# Editing a minibinder against a dioxygenase beta subunit

The target was the aromatic-ring-hydroxylating dioxygenase subunit beta from Rhodospirillales.

Target sequence: MDKKTCFTIQEIETFLFMEARLLDERRYSDWLKLFSLTAWYWVPISKEQENPYDHVSIIYDDRKLLETRLRRLNNKNIHAENPPTQTSRIIGNVTLENIDETSCIVDVSSQFQIVEFRGNRQRIFAGKIMHHLSFNRNKFFIDGKRIDLVNAEGMMEGITILF

Starting binder sequence: GRRYRVEVEFRGRTYERGPIARARDPEQAAQVREAFRNQLLKFAEDATEDEEEALAEKLAAASSIEEFREVLAEFGEAR

Backbone model:
């Protein structure tokens, strides 16, 4: 078989960093377009949760509900805060976990740290993300995204940002 | 590991027919209940108490994750 490479790790890192920038710049419409039509966005209730089908999650959205959540978060930022919520995130430890060169699909793990400044208060979110990516026509698409928060099992006032 | 069934709730209503939660011990169970409730409260923070009660009633009636998501989507679209 010819050694055709769908993508490089550098291209994947560039995609993850661009996604992070869209979120920090509050470009949520552009961010949502990164998701395929059948994508899911998942924040499990705990690290031990193996699937979203029979157990509740903190967040488990299809494209429709994710779009609704984005609109509500955007409104709450304007309504509840003056000025808007600010975030700054760092993405690192990017690892290719599973690669299908035939279908151009890749599972990518990474770690994040996000500083949130909201209502003159600062919070830190940290954890691991698993991206399920497909590469088609020189573009990456998110087919699924799982976020495991370091403090998902701790006392939380609620999630006010997107990861 | 061992898992305990966790009765998650929102506005005093529990999931009787739909998705359940599990925890490995009582401390995690308390954390799971709080995380579930707080995320729903944040999602519906611009709702009145009557609207939250109606949402809770519909969520408790959901029998699958898909129905749960549809209830949330309909709630968000109505606002």
């Amino acid at each position: 078989m010819d050694k055709k490479t769908c993508f490089t790790i550098q291209e994947i890192e560039t995609f993850l960093f661009m996604e992070a920038r869209l979120l920090d710049e509050r470009r949520y419409s552009d961010w949502l377009k990164l998701f395929s039509l059948t994508a899911w966005y998942w924040v499990p209730i705990s690290k031990e949760q193996e699937n979203p089908y029979d157990h509740v999650s903190i967040i488990y959205d299809d494209r429709k509900l994710l779009e609704t959540r984005l609109r509500r978060l955007n409104n709450k930022n304007i309504h509840a805060e003056n000025p808007p919520t600010q975030t700054s995130r760092i993405i690192g430890n990017v690892t290719l976990e599973n690669i299908d060169e035939t279908s151009c699909i890749v599972d990518v793990s990474s770690q994040f740290q996000i500083v949130e400044f909201r209502g003159n208060r600062q919070r830190i979110f940290a954890g691991k993300i698993m991206h399920h990516l497909s590469f088609n026509r020189n573009k990456f698409f998110i087919d699924g995204k799982r976020i495991d928060l370091v403090n998902a099992e701790g006392m939380m006032e609620g999630i006010t940002i997107l990861f | 590991g061992r898992r305990y069934r966790v009765e998650v709730e929102f506005r005093g209503r529990t999931y009787e027919r739909g998705p359940i939660a599990r925890a490995r011990d009582p401390e995690q169970a308390a954390q799971v209940r709080e995380a579930f409730r707080n995320q729903l409260l944040k999602f519906a923070e611009d709702a009145t108490e009557d609207e939250e009660e109606a949402l809770a009633e519909k969520l408790a009636a959901a029998s699958s994750i898909e129905e749960f998501r549809e209830v949330l989507a309909e709630f968000g679209e109505a606002r």

All structures and effects on binding were computed predictions, not measurements.

## Trial 1: F75L

The F75L variant's predicted affinity fell sharply from that of the baseline, the best design so far and here the starting sequence. F75, in binder helix 3, had no steady target contact, yet the variant could not be placed reliably on the target. The contacts did not explain this, although the aromatic ring may have supported the binder's own fold.

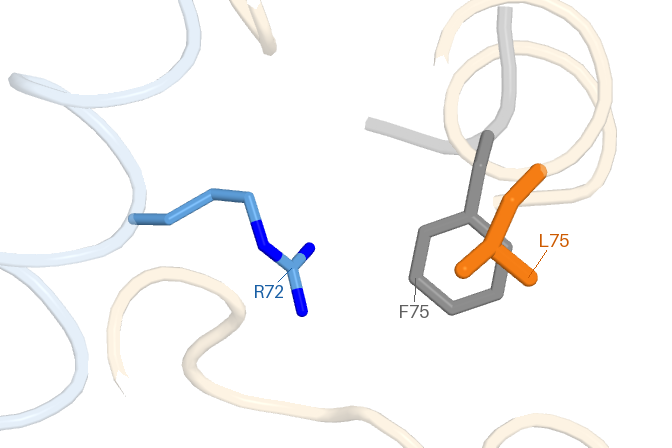
F75L overlaid on the baseline pose near target R72, with the old side chain gray, the new one orange and target residues blue. In every panel, a dashed line is a polar contact in that particular model; only those that persist from model to model count as bonds in the text.

## Trial 2: E70F/G76I

The E70F/G76I variant was predicted to associate far less readily than the baseline. In binder helix 3, E70 had no stable target contact, while G76 grazed target T68 and R72. With both enlarged and hydrophobic, no dependable binding mode emerged. Branched isoleucine might have crowded the target helix, but the two edits were not separated.

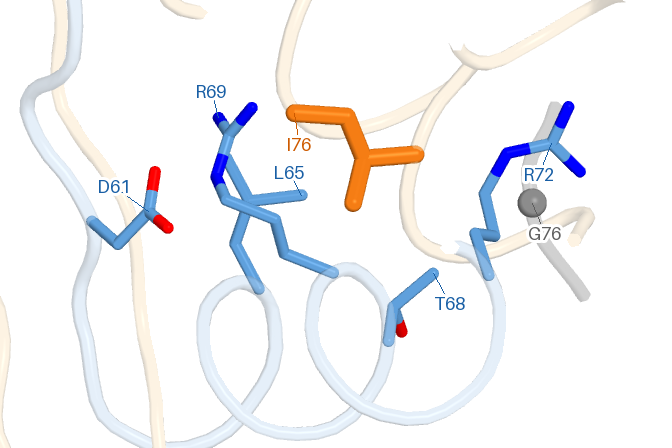
G76I overlaid on the baseline pose, with target D61, L65, T68, R69 and R72.

## Trial 3: D46Y

D46Y was expected to make the design a much looser binder. The binder's loop residue D46 had formed a salt bridge with target R72, and the tyrosine variant had no convincing placement. Losing the negative charge opposite that arginine was a plausible cause.

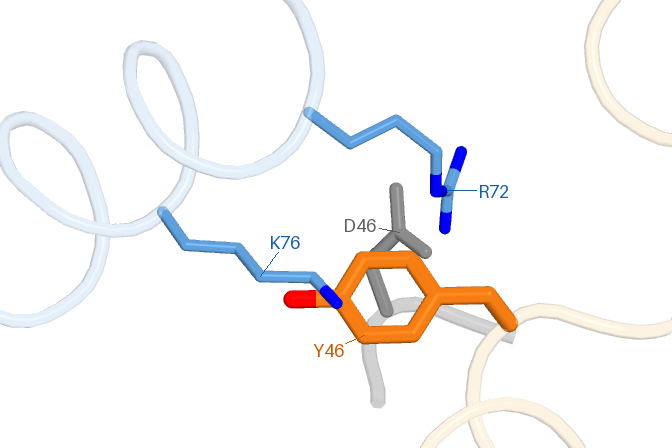
D46Y overlaid on the baseline pose, with target R72 and K76.

## Trial 4: R22K

R22K greatly reduced modelled target engagement. R22, in a binder loop, had only brushed target H55, and lysine preserved its charge. Even so, the binder's position became uncertain, which so light a contact did not explain.

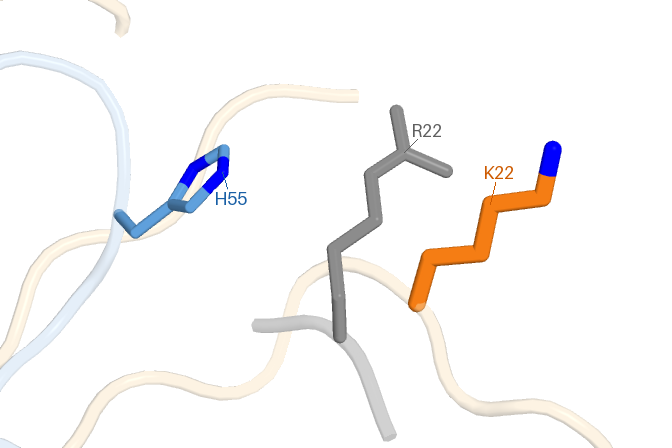
R22K overlaid on the baseline pose beside target H55.

## Trial 5: R69G/F75M

The R69G/F75M form performed far worse than the baseline in prediction. In helix 3, binder R69 had rested against target Y60, D61, D62 and L65, whereas binder F75 lacked a steady partner. The variant yielded no reliable complex. Glycine removed a positive side chain beside two acids and could have loosened the helix, though F75M may also have contributed.

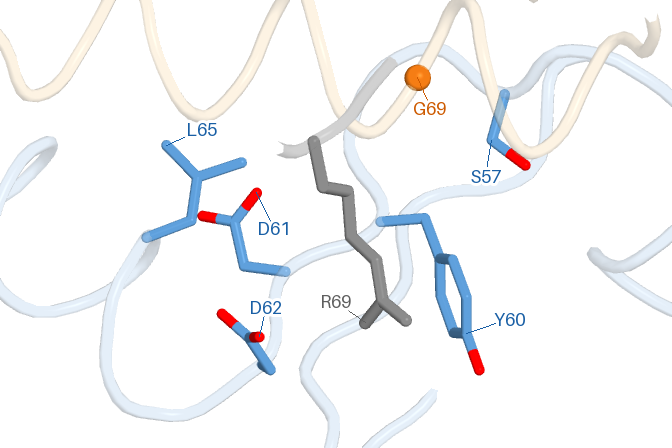
R69G overlaid on the baseline pose, with target S57, Y60, D61, D62 and L65.

## Trial 6: R24M

The R24M variant's computed affinity decreased steeply. The binder's loop residue R24 had lightly touched target E48, and with methionine the binding mode was unresolved. A lost charge attraction was possible, but the marginal contact was thin evidence for so large an effect.

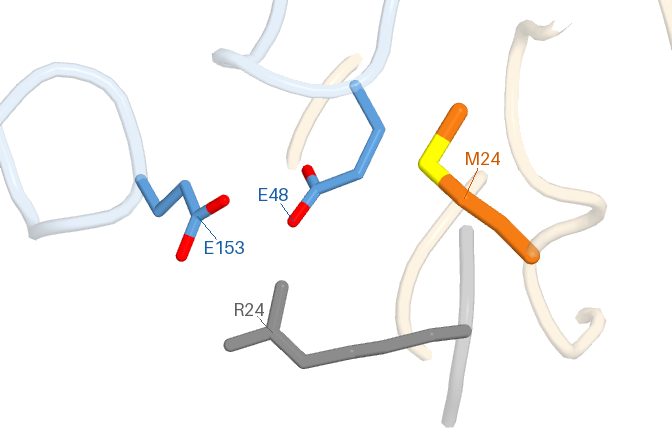
R24M overlaid on the baseline pose, with target E48 and E153.

## Trial 7: I20M/Q31P

The I20M/Q31P variant was modelled as associating much less readily than the baseline. The binder's loop residue I20 had shared a backbone-to-backbone hydrogen bond with target V56, while Q31, in binder helix 1, had no lasting target contact. No trustworthy placement remained. Proline lacks the amide hydrogen that helices use and may have distorted this one, but its effect was not isolated.

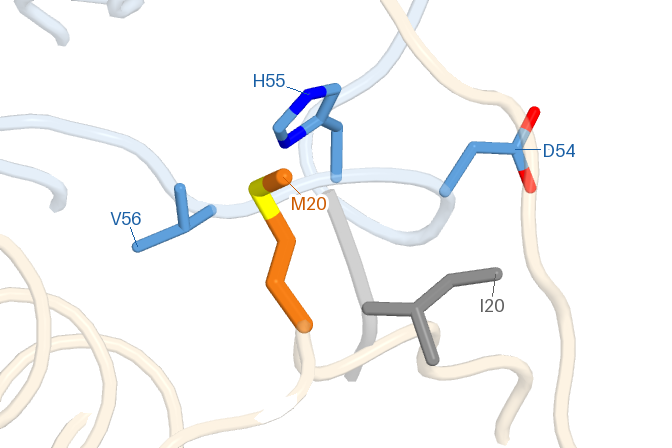
I20M with target D54, H55 and V56.

## Trial 8: Q31R/K42F

Q31R/K42F was predicted to make the design a much tighter binder. Both edits lay in helix 1. Where Q31 had lacked a steady partner, R31 lay against target I45 and S46. Binder K42 had sat near the like charge of target R118; F42 instead packed against target R69, R72, L73 and H79, and its backbone hydrogen-bonded to R72. Elsewhere, binder V32 gained contact with target H55, and binder Q39 a hydrogen bond to target R69.

Phenylalanine plausibly relieved repulsion while supplying a ring suited to leucine and the long arginine side chains. The longer reach of R31 may also have helped, so the credit belonged to the pair, which was carried forward as the new baseline.

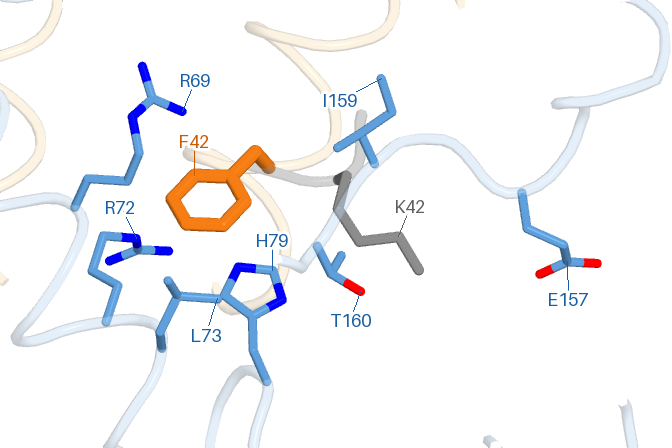
K42F with target R69, R72, L73, H79, E157, I159 and T160.

## Trial 9: D46W

The D46W form was computed to perform worse than the new baseline. In the binder loop, tryptophan kept aspartate's contact with target I78 but replaced the salt bridge to target R72 with packing. Other contacts shifted: binder N38 gained target I159, for example, while binder V32 lost target H55. As with tyrosine, aromatic bulk appeared to be a poor substitute for negative charge.

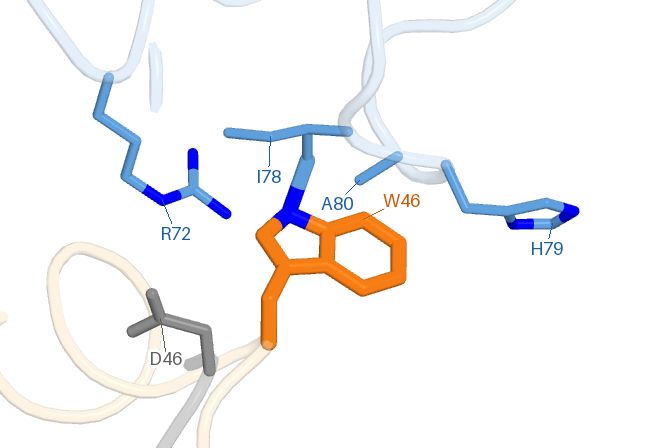
D46W with target R72, I78, H79 and A80.

## Trial 10: R69L

The R69L variant's predicted affinity dropped far below the baseline's. Without the helix 3 arginine that had lain across target Y60, D61, D62 and L65, the binder could not be positioned with confidence. Leucine suits helices, so lost reach and charge seemed a likelier cause than a weakened helix.

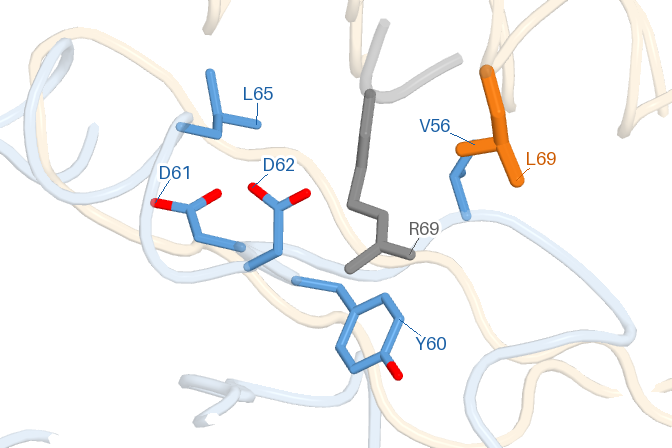
R69L overlaid on the baseline pose, with target V56, Y60, D61, D62 and L65.

## Trial 11: R69Y

The R69Y variant was expected to associate less readily than the baseline. Tyrosine retained packing against target Y60 and hydrogen-bonded to the backbone of target S57, but gave up target D61, D62 and L65. Among other shifts, binder F42 lost its backbone hydrogen bond to target R72. A large polar ring apparently replaced only part of what arginine offered this acidic patch.

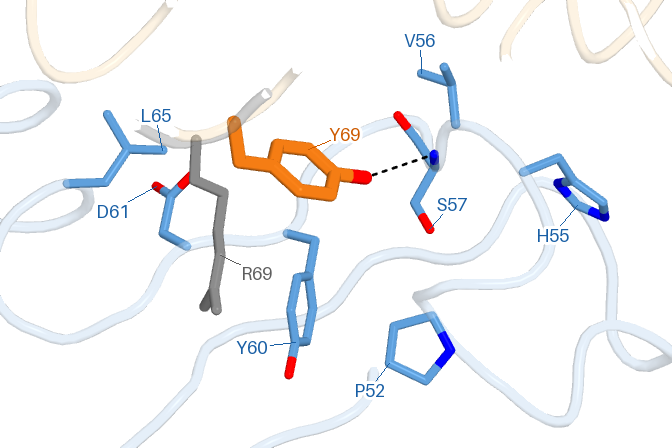
R69Y with target P52, H55, V56, S57, Y60, D61 and L65.

## Trial 12: G76A

G76A left predicted binding about as tight as before and was not carried forward. Glycine in binder helix 3 had grazed target T68, and alanine grazed both T68 and R72. There seemed to be room for a methyl group at this edge, but little to gain from it.

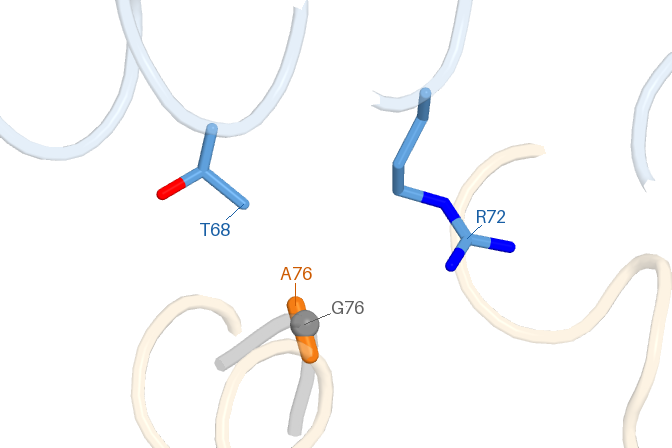
G76A with target T68 and R72.

## Trial 13: A44E

A44E reduced computed target engagement relative to the baseline. At this helix 1 position, alanine and glutamate alike only skimmed target R72, and no salt bridge formed. Binder V32, R69 and A73 lost contacts with target H55, D61 and K64, respectively, suggesting an indirect shift in how the binder sat.

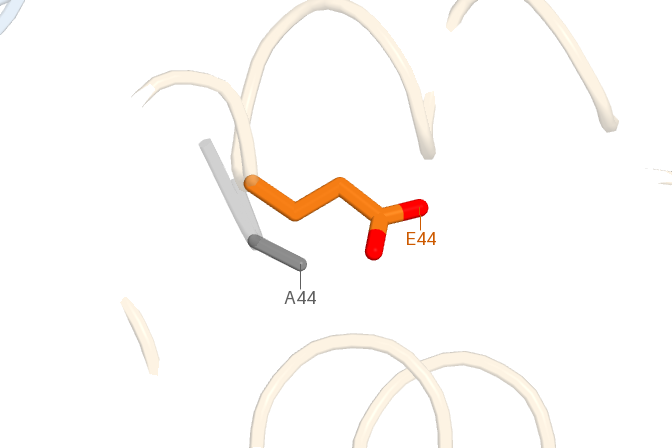
A44E, with no target residue close enough to be drawn.

## Trial 14: I65L/L72V

The I65L/L72V form was predicted to perform far worse than the baseline. In binder helix 3, I65 had nestled against target Y53, H55, V56 and Y60, and L72 against target L65. The variant had no dependable binding mode. Both edits preserved hydrophobicity, so altered shape or reach at either position may have been responsible.

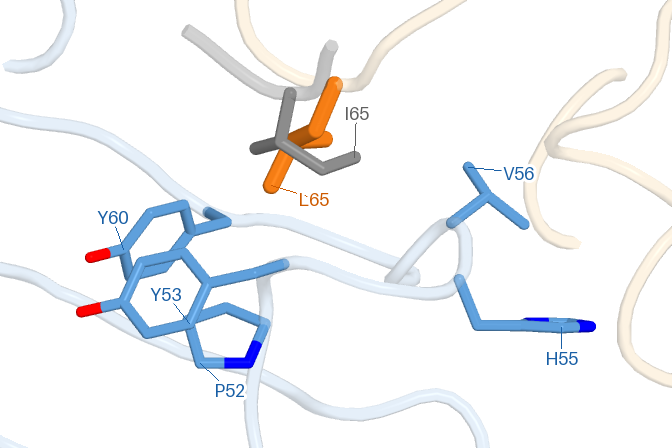
I65L with target P52, Y53, H55, V56 and Y60.

## Trial 15: A21L

The A21L variant's predicted affinity increased, and it became the baseline. Neither alanine nor leucine at this binder loop position touched the target steadily, so the contacts left the gain unexplained. Leucine might have steadied the loop from within the binder.

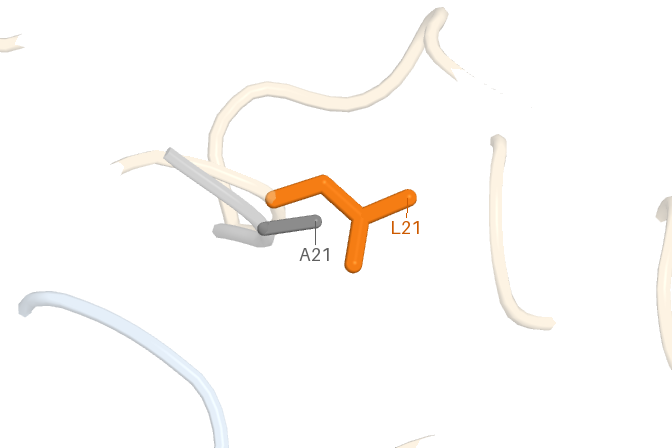
A21L, with no target residue near enough to be shown.

## Trial 16: A30E

The A30E variant was modelled as associating about as readily as the baseline and was not retained. Neither residue at this helix 1 position made steady target contact, which probably explained why the added charge was tolerated.

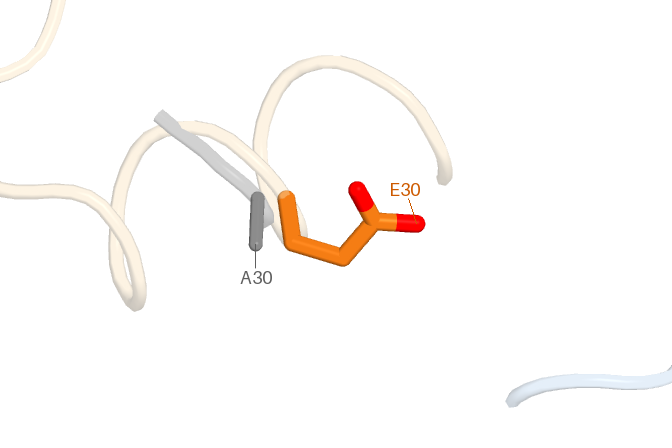
A30E, with no target residue within drawing range.

## Trial 17: V32I/I65Q

V32I/I65Q was expected to make binding neither appreciably tighter nor looser, so the baseline stood. In binder helix 1, I32 kept valine's contacts with target H55 and V56. In helix 3, Q65 retained target Y60 but lost Y53, H55 and V56. Binder I20 and Q28 gained contacts with target H55, perhaps compensating. This tolerance hinted that L72V had been the costlier edit in trial 14, without proving it.

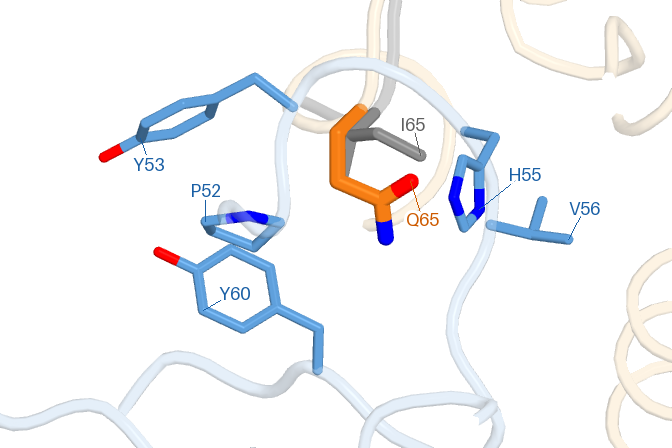
I65Q with target P52, Y53, H55, V56 and Y60.

## Trial 18: V32I/A73L

The V32I/A73L form performed on a par with the baseline in prediction and was not kept. Binder I32 held target H55 but lost V56. In binder helix 3, L73 packed against target K64 and L65, which alanine had only brushed, while binder R69 lost target D62. Gains and losses may have cancelled.

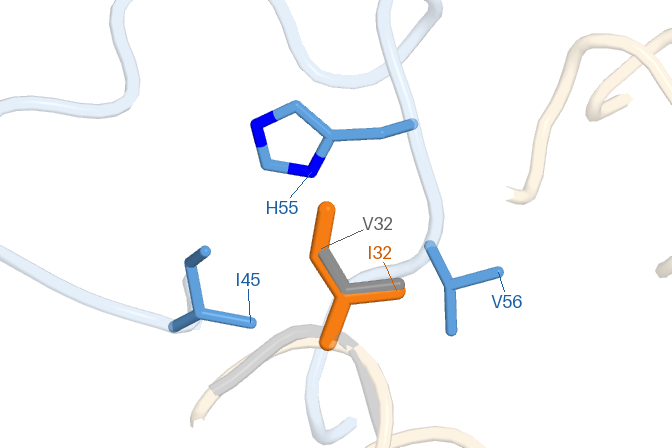
V32I with target I45, H55 and V56.

## The final design and what the target favored

The best design carried A21L/Q31R/K42F. It was predicted to bind far better than the starting design, with a confidently modelled interface.

Final binder sequence: GRRYRVEVEFRGRTYERGPILRARDPEQAARVREAFRNQLLFFAEDATEDEEEALAEKLAAASSIEEFREVLAEFGEAR

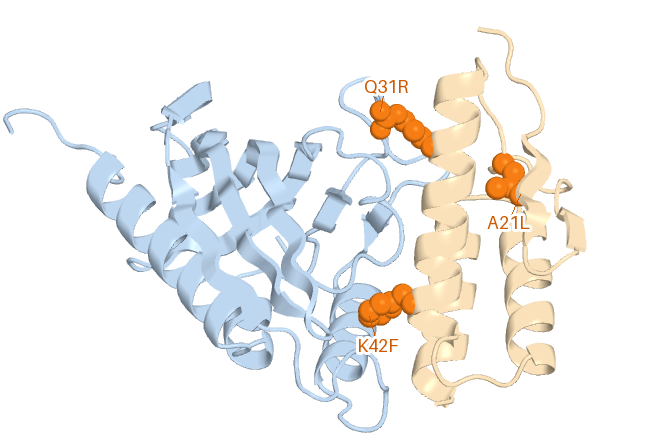
The final complex, with the target pale blue, the binder pale orange and the A21L/Q31R/K42F side chains as orange spheres.

In binder helix 1, the predictions favored aromatic F42 against target R69, R72 and L73, together with the long R31 against target I45 and S46. Aromatic F43 covered target L65, R69 and R72, while the binder's polar N38 and Q39 supplied hydrogen bonds, though these three were never varied. Either valine or isoleucine appeared to suit binder position 32, beside target H55.

The predictions also favored complementary charges: binder D46 opposite target R72, and binder R69 beside target D61 and D62. Hydrophobic I65 and L72 added packing from binder helix 3, although glutamine was tolerated at 65 alongside V32I. Leucine was preferred to alanine at binder position 21 despite making no steady target contact.

Edits to avoid in the binder were aromatic replacements for D46, uncharged replacements for R69 and glutamate at 44. Binder R22, R24 and F75 were also best left alone, since having little contact with the target did not make a position safe to change.